A minibinder against a Sphingomonas DM2 domain-containing protein

The binder covered a patch of helices and loops on the Sphingomonas DM2 domain-containing protein, where aromatic and aliphatic side chains lay beside positively charged ones. All structures and binding effects described here were computed, and none was measured.

Target sequence: MGEASLTISAVAVSPGKRHHKRRLSREETVATKKKAGAEEAAATQTKAGTGIHAAVQPSKELGVIVGNDALPRSEVISKVWGYIKSKNLQNPENKREILADADLQKVFGRDKCTMFEMNKYISQHLTKV

Starting minibinder, 69 residues: GIRELVRRMKRIIRRNKKFDAEAIRIMLEELDEAFRRGNKERLYSVFQFFAIVAGDEEAYRLMLELARQ

Each design was made from, and compared with, the best one so far, called the reference. The starting minibinder was the first reference.

I52K changed a binder isoleucine in helix 3 that rested against target S74 and I77. Predicted affinity was lower. The lysine still reached I77, but it brought a positive charge near target R73, and repulsion was a likely cause.

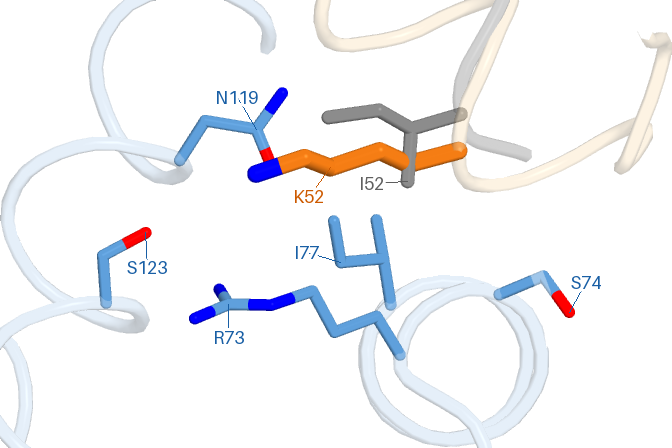
I52K near target R73, S74 and I77, with the old side chain gray, the new one orange and target residues blue. These views use one predicted model apiece and draw its polar contacts as dashes; the text goes by what most predictions agree on, which may be fewer bonds.

E30Q neutralized a helix 2 glutamate that lay against target R96 and F116 and formed a salt bridge with the arginine. Computed binding went down. The glutamine touched both residues and hydrogen-bonded to R96. Losing the charge may have been costly in this setting, where the binder's own R42 sat near that arginine.

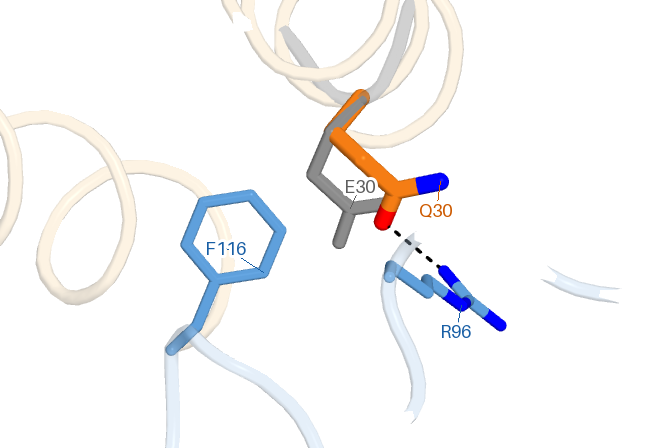
E30Q beside target R96 and F116, with the old binder overlaid on the new pose.

In the loop before binder helix 2, D20P replaced an aspartate that paired with target K85. The mutation was predicted to weaken binding greatly. Proline made no lasting contact with the target. The missing salt bridge probably mattered, and the rigid ring may also have strained the loop.

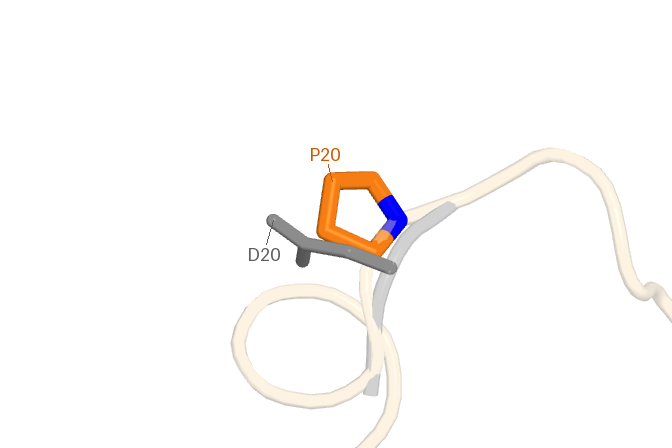
D20P, with no target residue near enough to draw.

E30Y/S45Y put tyrosines in place of binder E30, the partner of target R96, and helix 3 residue S45, which grazed target F116. Predicted affinity was much lower. Y30 lay against R96 and F116 without a salt bridge, while Y45 met target F116 and E117 and hydrogen-bonded to K120. The lost charge or the added bulk could have been responsible.

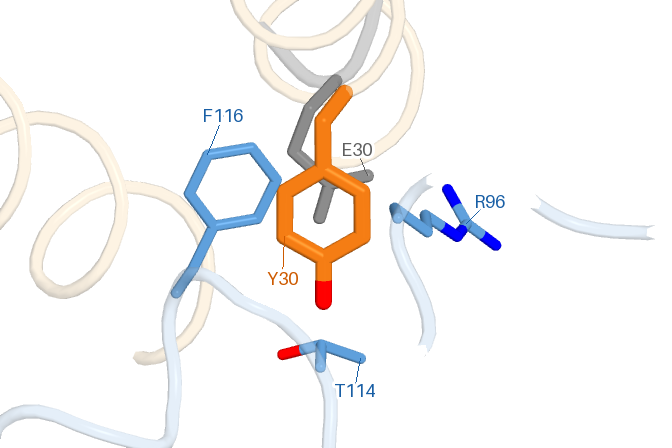
E30Y with target R96, T114 and F116.

R42L removed the helix 3 arginine whose positive charge sat near target R96. Computed binding stayed about the same, and the mutation was not kept. The leucine had no steady target partner, although binder E22 now leaned on target K95 and binder V53 on target W81. Relieving the repulsion this way apparently brought little net benefit.

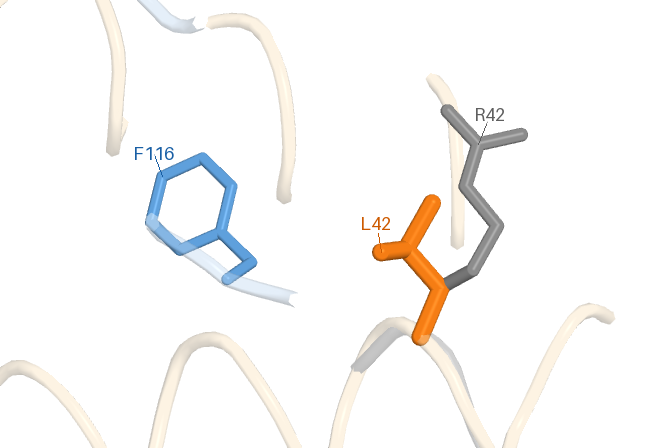
R42L shown with target F116.

A23T enlarged a helix 2 alanine that only brushed target W81. This design was predicted to bind better and became the reference. The binder shifted, with the threonine lightly touching target W81, K85 and M115. It may have improved the seating, but such faint contacts did not clearly explain the gain.

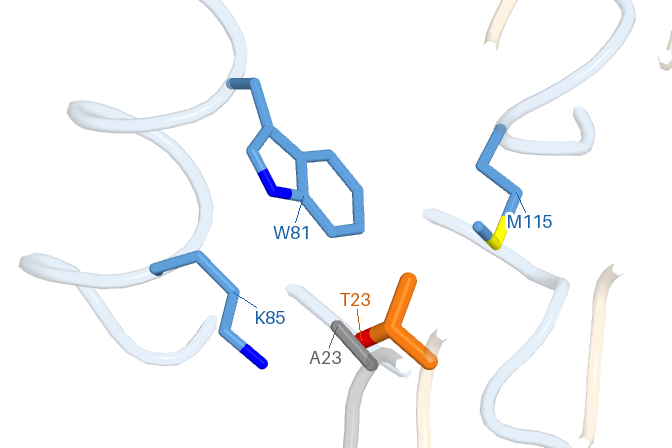
A23T among target W81, K85 and M115.

I26Y placed an aromatic ring in helix 2, where isoleucine nestled among target K95, R96, M115 and F116. The change was predicted to diminish binding. The tyrosine kept all those neighbors except F116, the binder moved, and its E30 lost the salt bridge to R96. The long, flat side chain probably fitted less well than the compact, branched one.

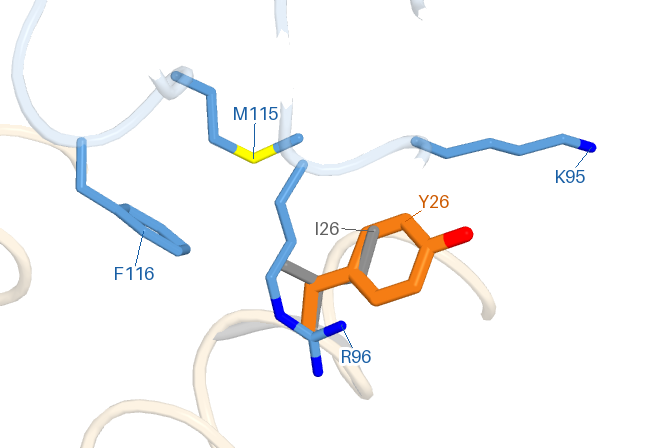
I26Y with target K95, R96, M115 and F116.

F49I exchanged the helix 3 phenylalanine that sat against target W81, M115, F116 and M118. Computed binding went down sharply. In the altered pose, isoleucine reached only F116, suggesting that the broad ring was needed to span this cluster of aromatics and methionines.

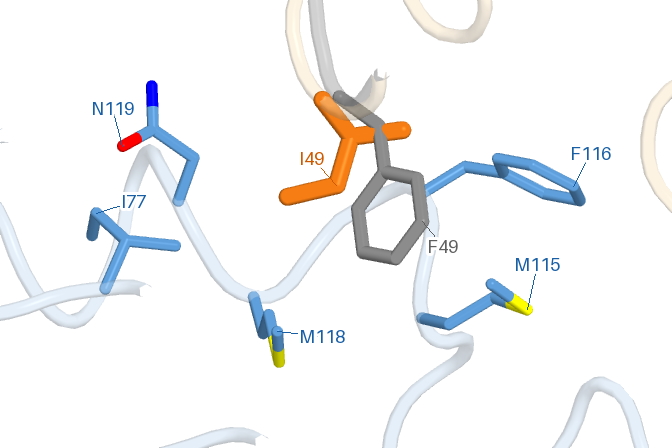
F49I facing target M115, F116 and M118.

E30S/R42Q changed binder E30, which paired with target R96 and touched F116, and binder R42, which had no steady contact in this reference. Predicted affinity was higher, and both mutations joined A23T in the new reference. The pose shifted, S30 stayed against F116, and Q42 found no regular partner. Removing an acid and a base together may have preserved the local charge balance, but neither mutation could be credited alone.

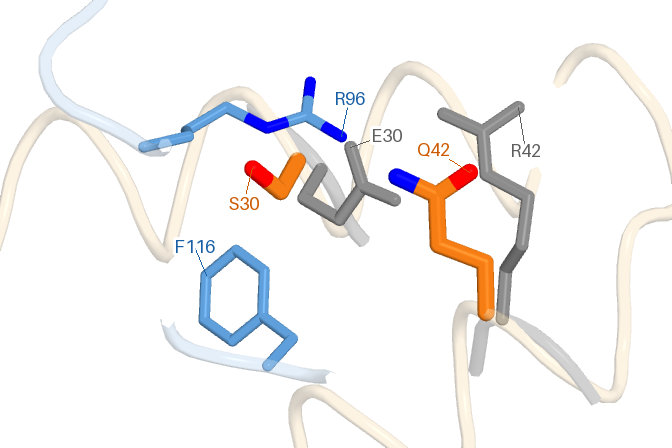
E30S/R42Q near target R96 and F116.

M27R substituted arginine for a helix 2 methionine that lay on target F116. The design was predicted to bind far worse. No reliable bound arrangement emerged, so its contacts were unknown. A charge was probably hard to accommodate in this hydrophobic part of the interface.

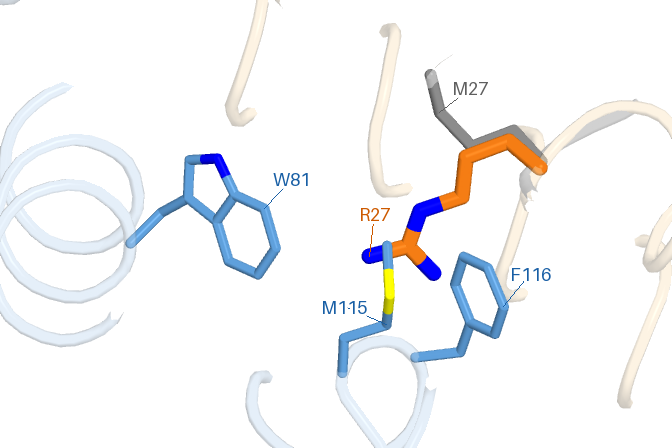
M27R overlaid on the earlier pose, near target W81, M115 and F116.

K18M altered a binder loop lysine that had no consistent contact with the target. Predicted affinity was far lower. The methionine just grazed target S78, while the binder moved and its Q48 lost a hydrogen bond to target N119. The effect may have been indirect, since local contacts did not account for its size.

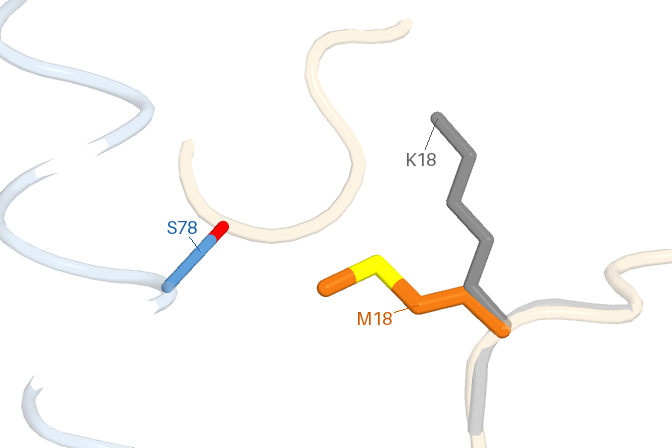
K18M beside target S78.

A54V added bulk at a helix 3 position without a steady target partner. Computed binding went down. Valine found no partner either, but binder I52 lost touch with target S74, and binder V53 with target W81. The branched side chain may have disturbed how its neighbors were presented.

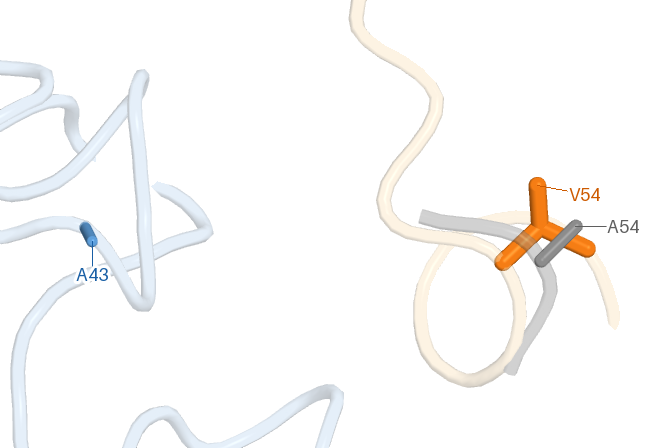
A54V shown with target A43.

S45I replaced the helix 3 serine that now rested on target F116. It was predicted to weaken binding. Isoleucine touched the same ring from a shifted pose and gained no other partner, which suggested limited room for a larger side chain.

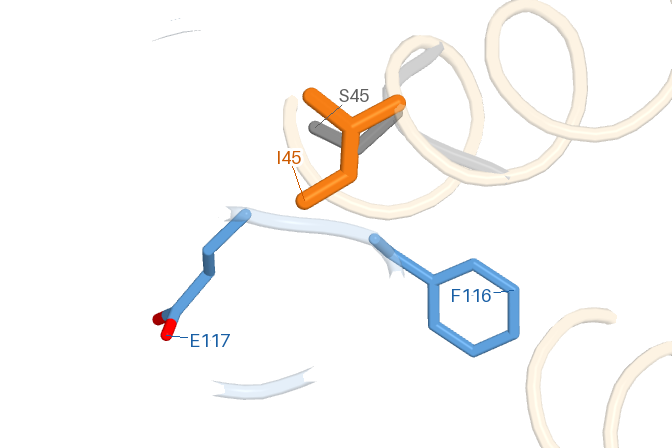
S45I next to target F116 and E117.

F19V/S30E shortened a binder loop phenylalanine lying against target W81 and restored glutamate where binder S30 touched target F116. Predicted affinity was lower. The pose changed, and E30 regained its salt bridge with target R96, but V19 made no stable contact and binder Q48 no longer pressed against target N119. Lost aromatic packing was a plausible cause, though neither mutation was tested alone.

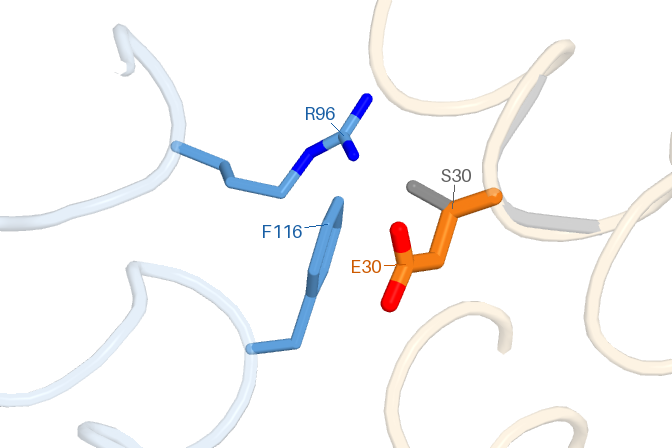
S30E with target R96 and F116.

Q48T/F49V changed adjacent helix 3 residues: the glutamine hydrogen-bonded to target N119 and the phenylalanine set among target W81, M115, F116 and M118. The pair was predicted to diminish binding severely, and the binder could not be placed with confidence. Given the F49I result, losing the ring was a likely contributor, while the share of Q48T remained unknown.

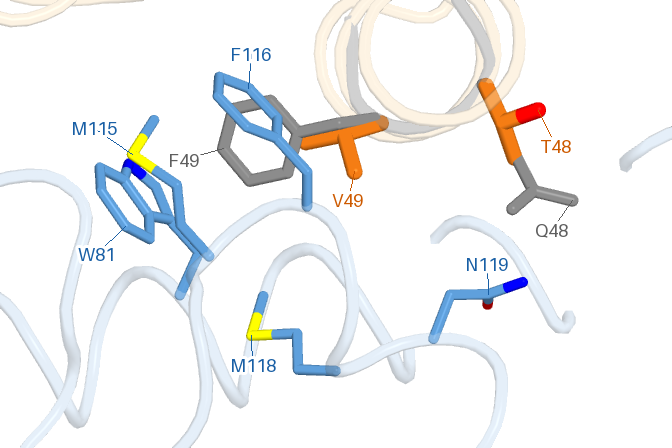
Q48T/F49V overlaid on the earlier pose, with target W81, M115, F116, M118 and N119.

S30D/S45E turned two binder serines, both against target F116, into acids. Computed binding went down. Both still touched F116 in a shifted pose, and D30 formed a salt bridge with target R96 as binder E33 lost its own. One bridge may simply have displaced another, leaving extra charge beside a nonpolar ring.

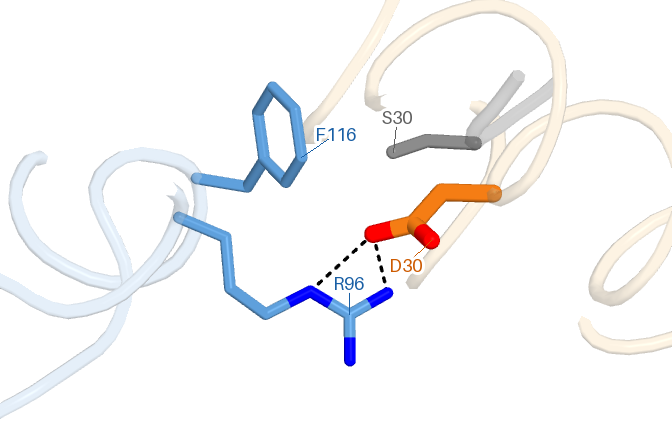
S30D beside target R96 and F116.

D20N/F49L neutralized the binder aspartate paired with target K85 and put leucine in place of the ring that contacted target W81, M115, F116 and M118. This design was predicted to bind much worse. The binder shifted, N20 only skimmed K85, and L49 retained just F116. Both losses echoed earlier single mutations at these positions, and either could have dominated.

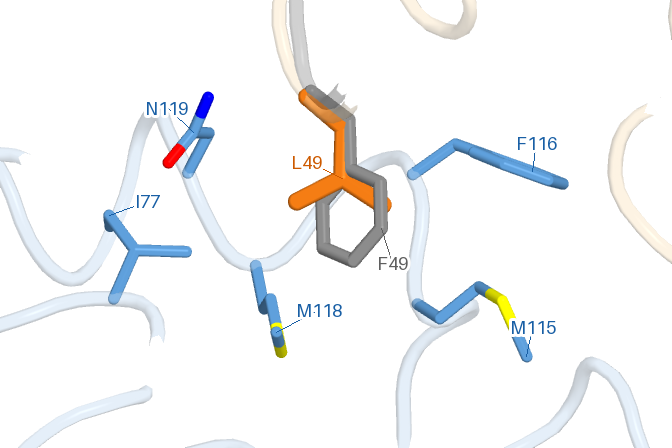
F49L facing target M115, F116 and M118.

I52L swapped the binder isoleucine on target S74 and I77 for its isomer. The mutation was predicted to strengthen binding and was carried into the reference. With the pose adjusted, leucine kept both contacts and also reached the target's own I52. Branching farther from the backbone probably suited this largely nonpolar spot.

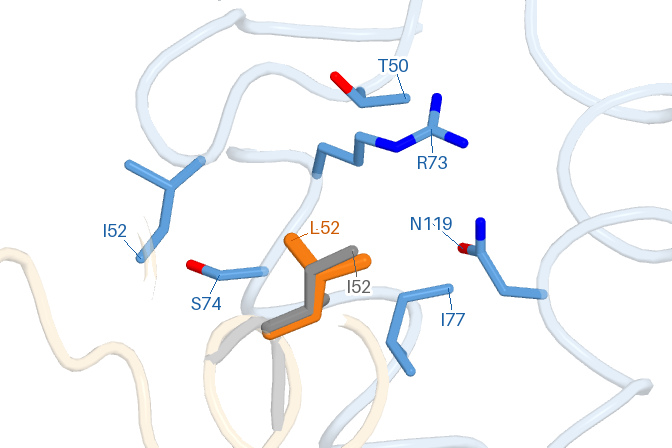
Binder I52L among target I52, S74 and I77.

L43I made the opposite swap at a helix 3 position with no regular target contact. Predicted affinity was essentially unchanged, and the reference stayed as it was. Isoleucine did not engage the target either, which probably explained the indifference.

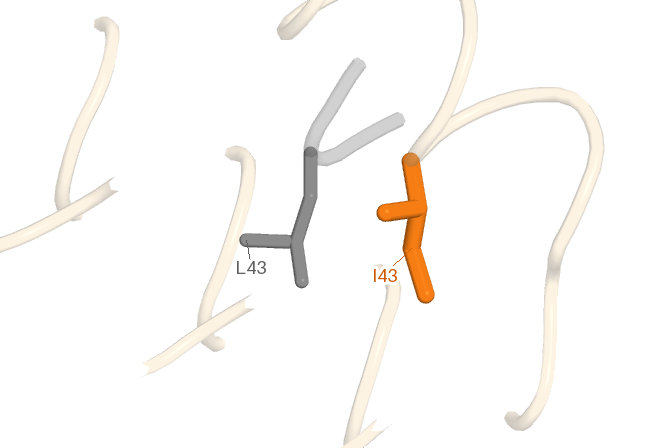
L43I, with no target residue close enough to show.

The best design overall was A23T/E30S/R42Q/I52L. It was predicted to bind far better than the starting minibinder, and its interface was modelled with confidence.

Final sequence: GIRELVRRMKRIIRRNKKFDAETIRIMLESLDEAFRRGNKEQLYSVFQFFALVAGDEEAYRLMLELARQ

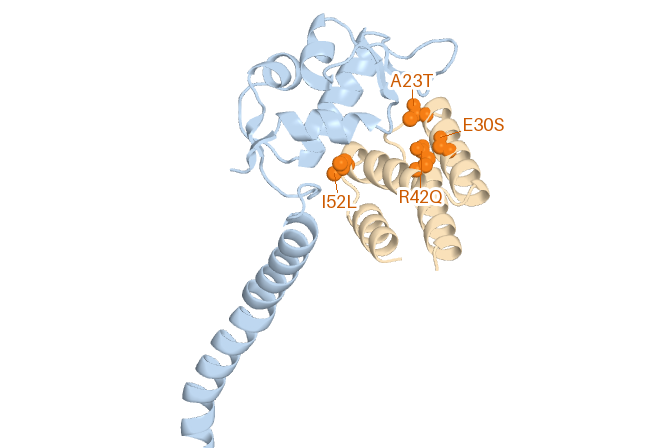
The final complex, with the target pale blue, the binder pale orange and the mutated side chains as orange spheres.

The predictions favored a closely fitted hydrophobic center. Binder position 49 needed an aromatic ring to span target W81, M115, F116 and M118, supported by nonpolar I26, M27 and V46 of the binder around target F116. Leucine was the preferred residue at binder position 52, with V53 and Y60 extending the coverage over target I77, W81, G51 and I52. Around this center, binder acids D20, E22 and E33 paired with target K85, K95 and R96, respectively, while binder Q48 and E57 hydrogen-bonded to target N119 and H53.

Elsewhere on the binder, the predictions favored threonine at 23, a small serine at 45, and serine at 30 together with glutamine at 42. They argued against positive charge at 27 or 52, aliphatic replacements at 49, added bulk at 26 or 45, and loss of the aspartate at 20. Binder K18 and A54 also appeared best left alone, even though neither made steady contact with the target.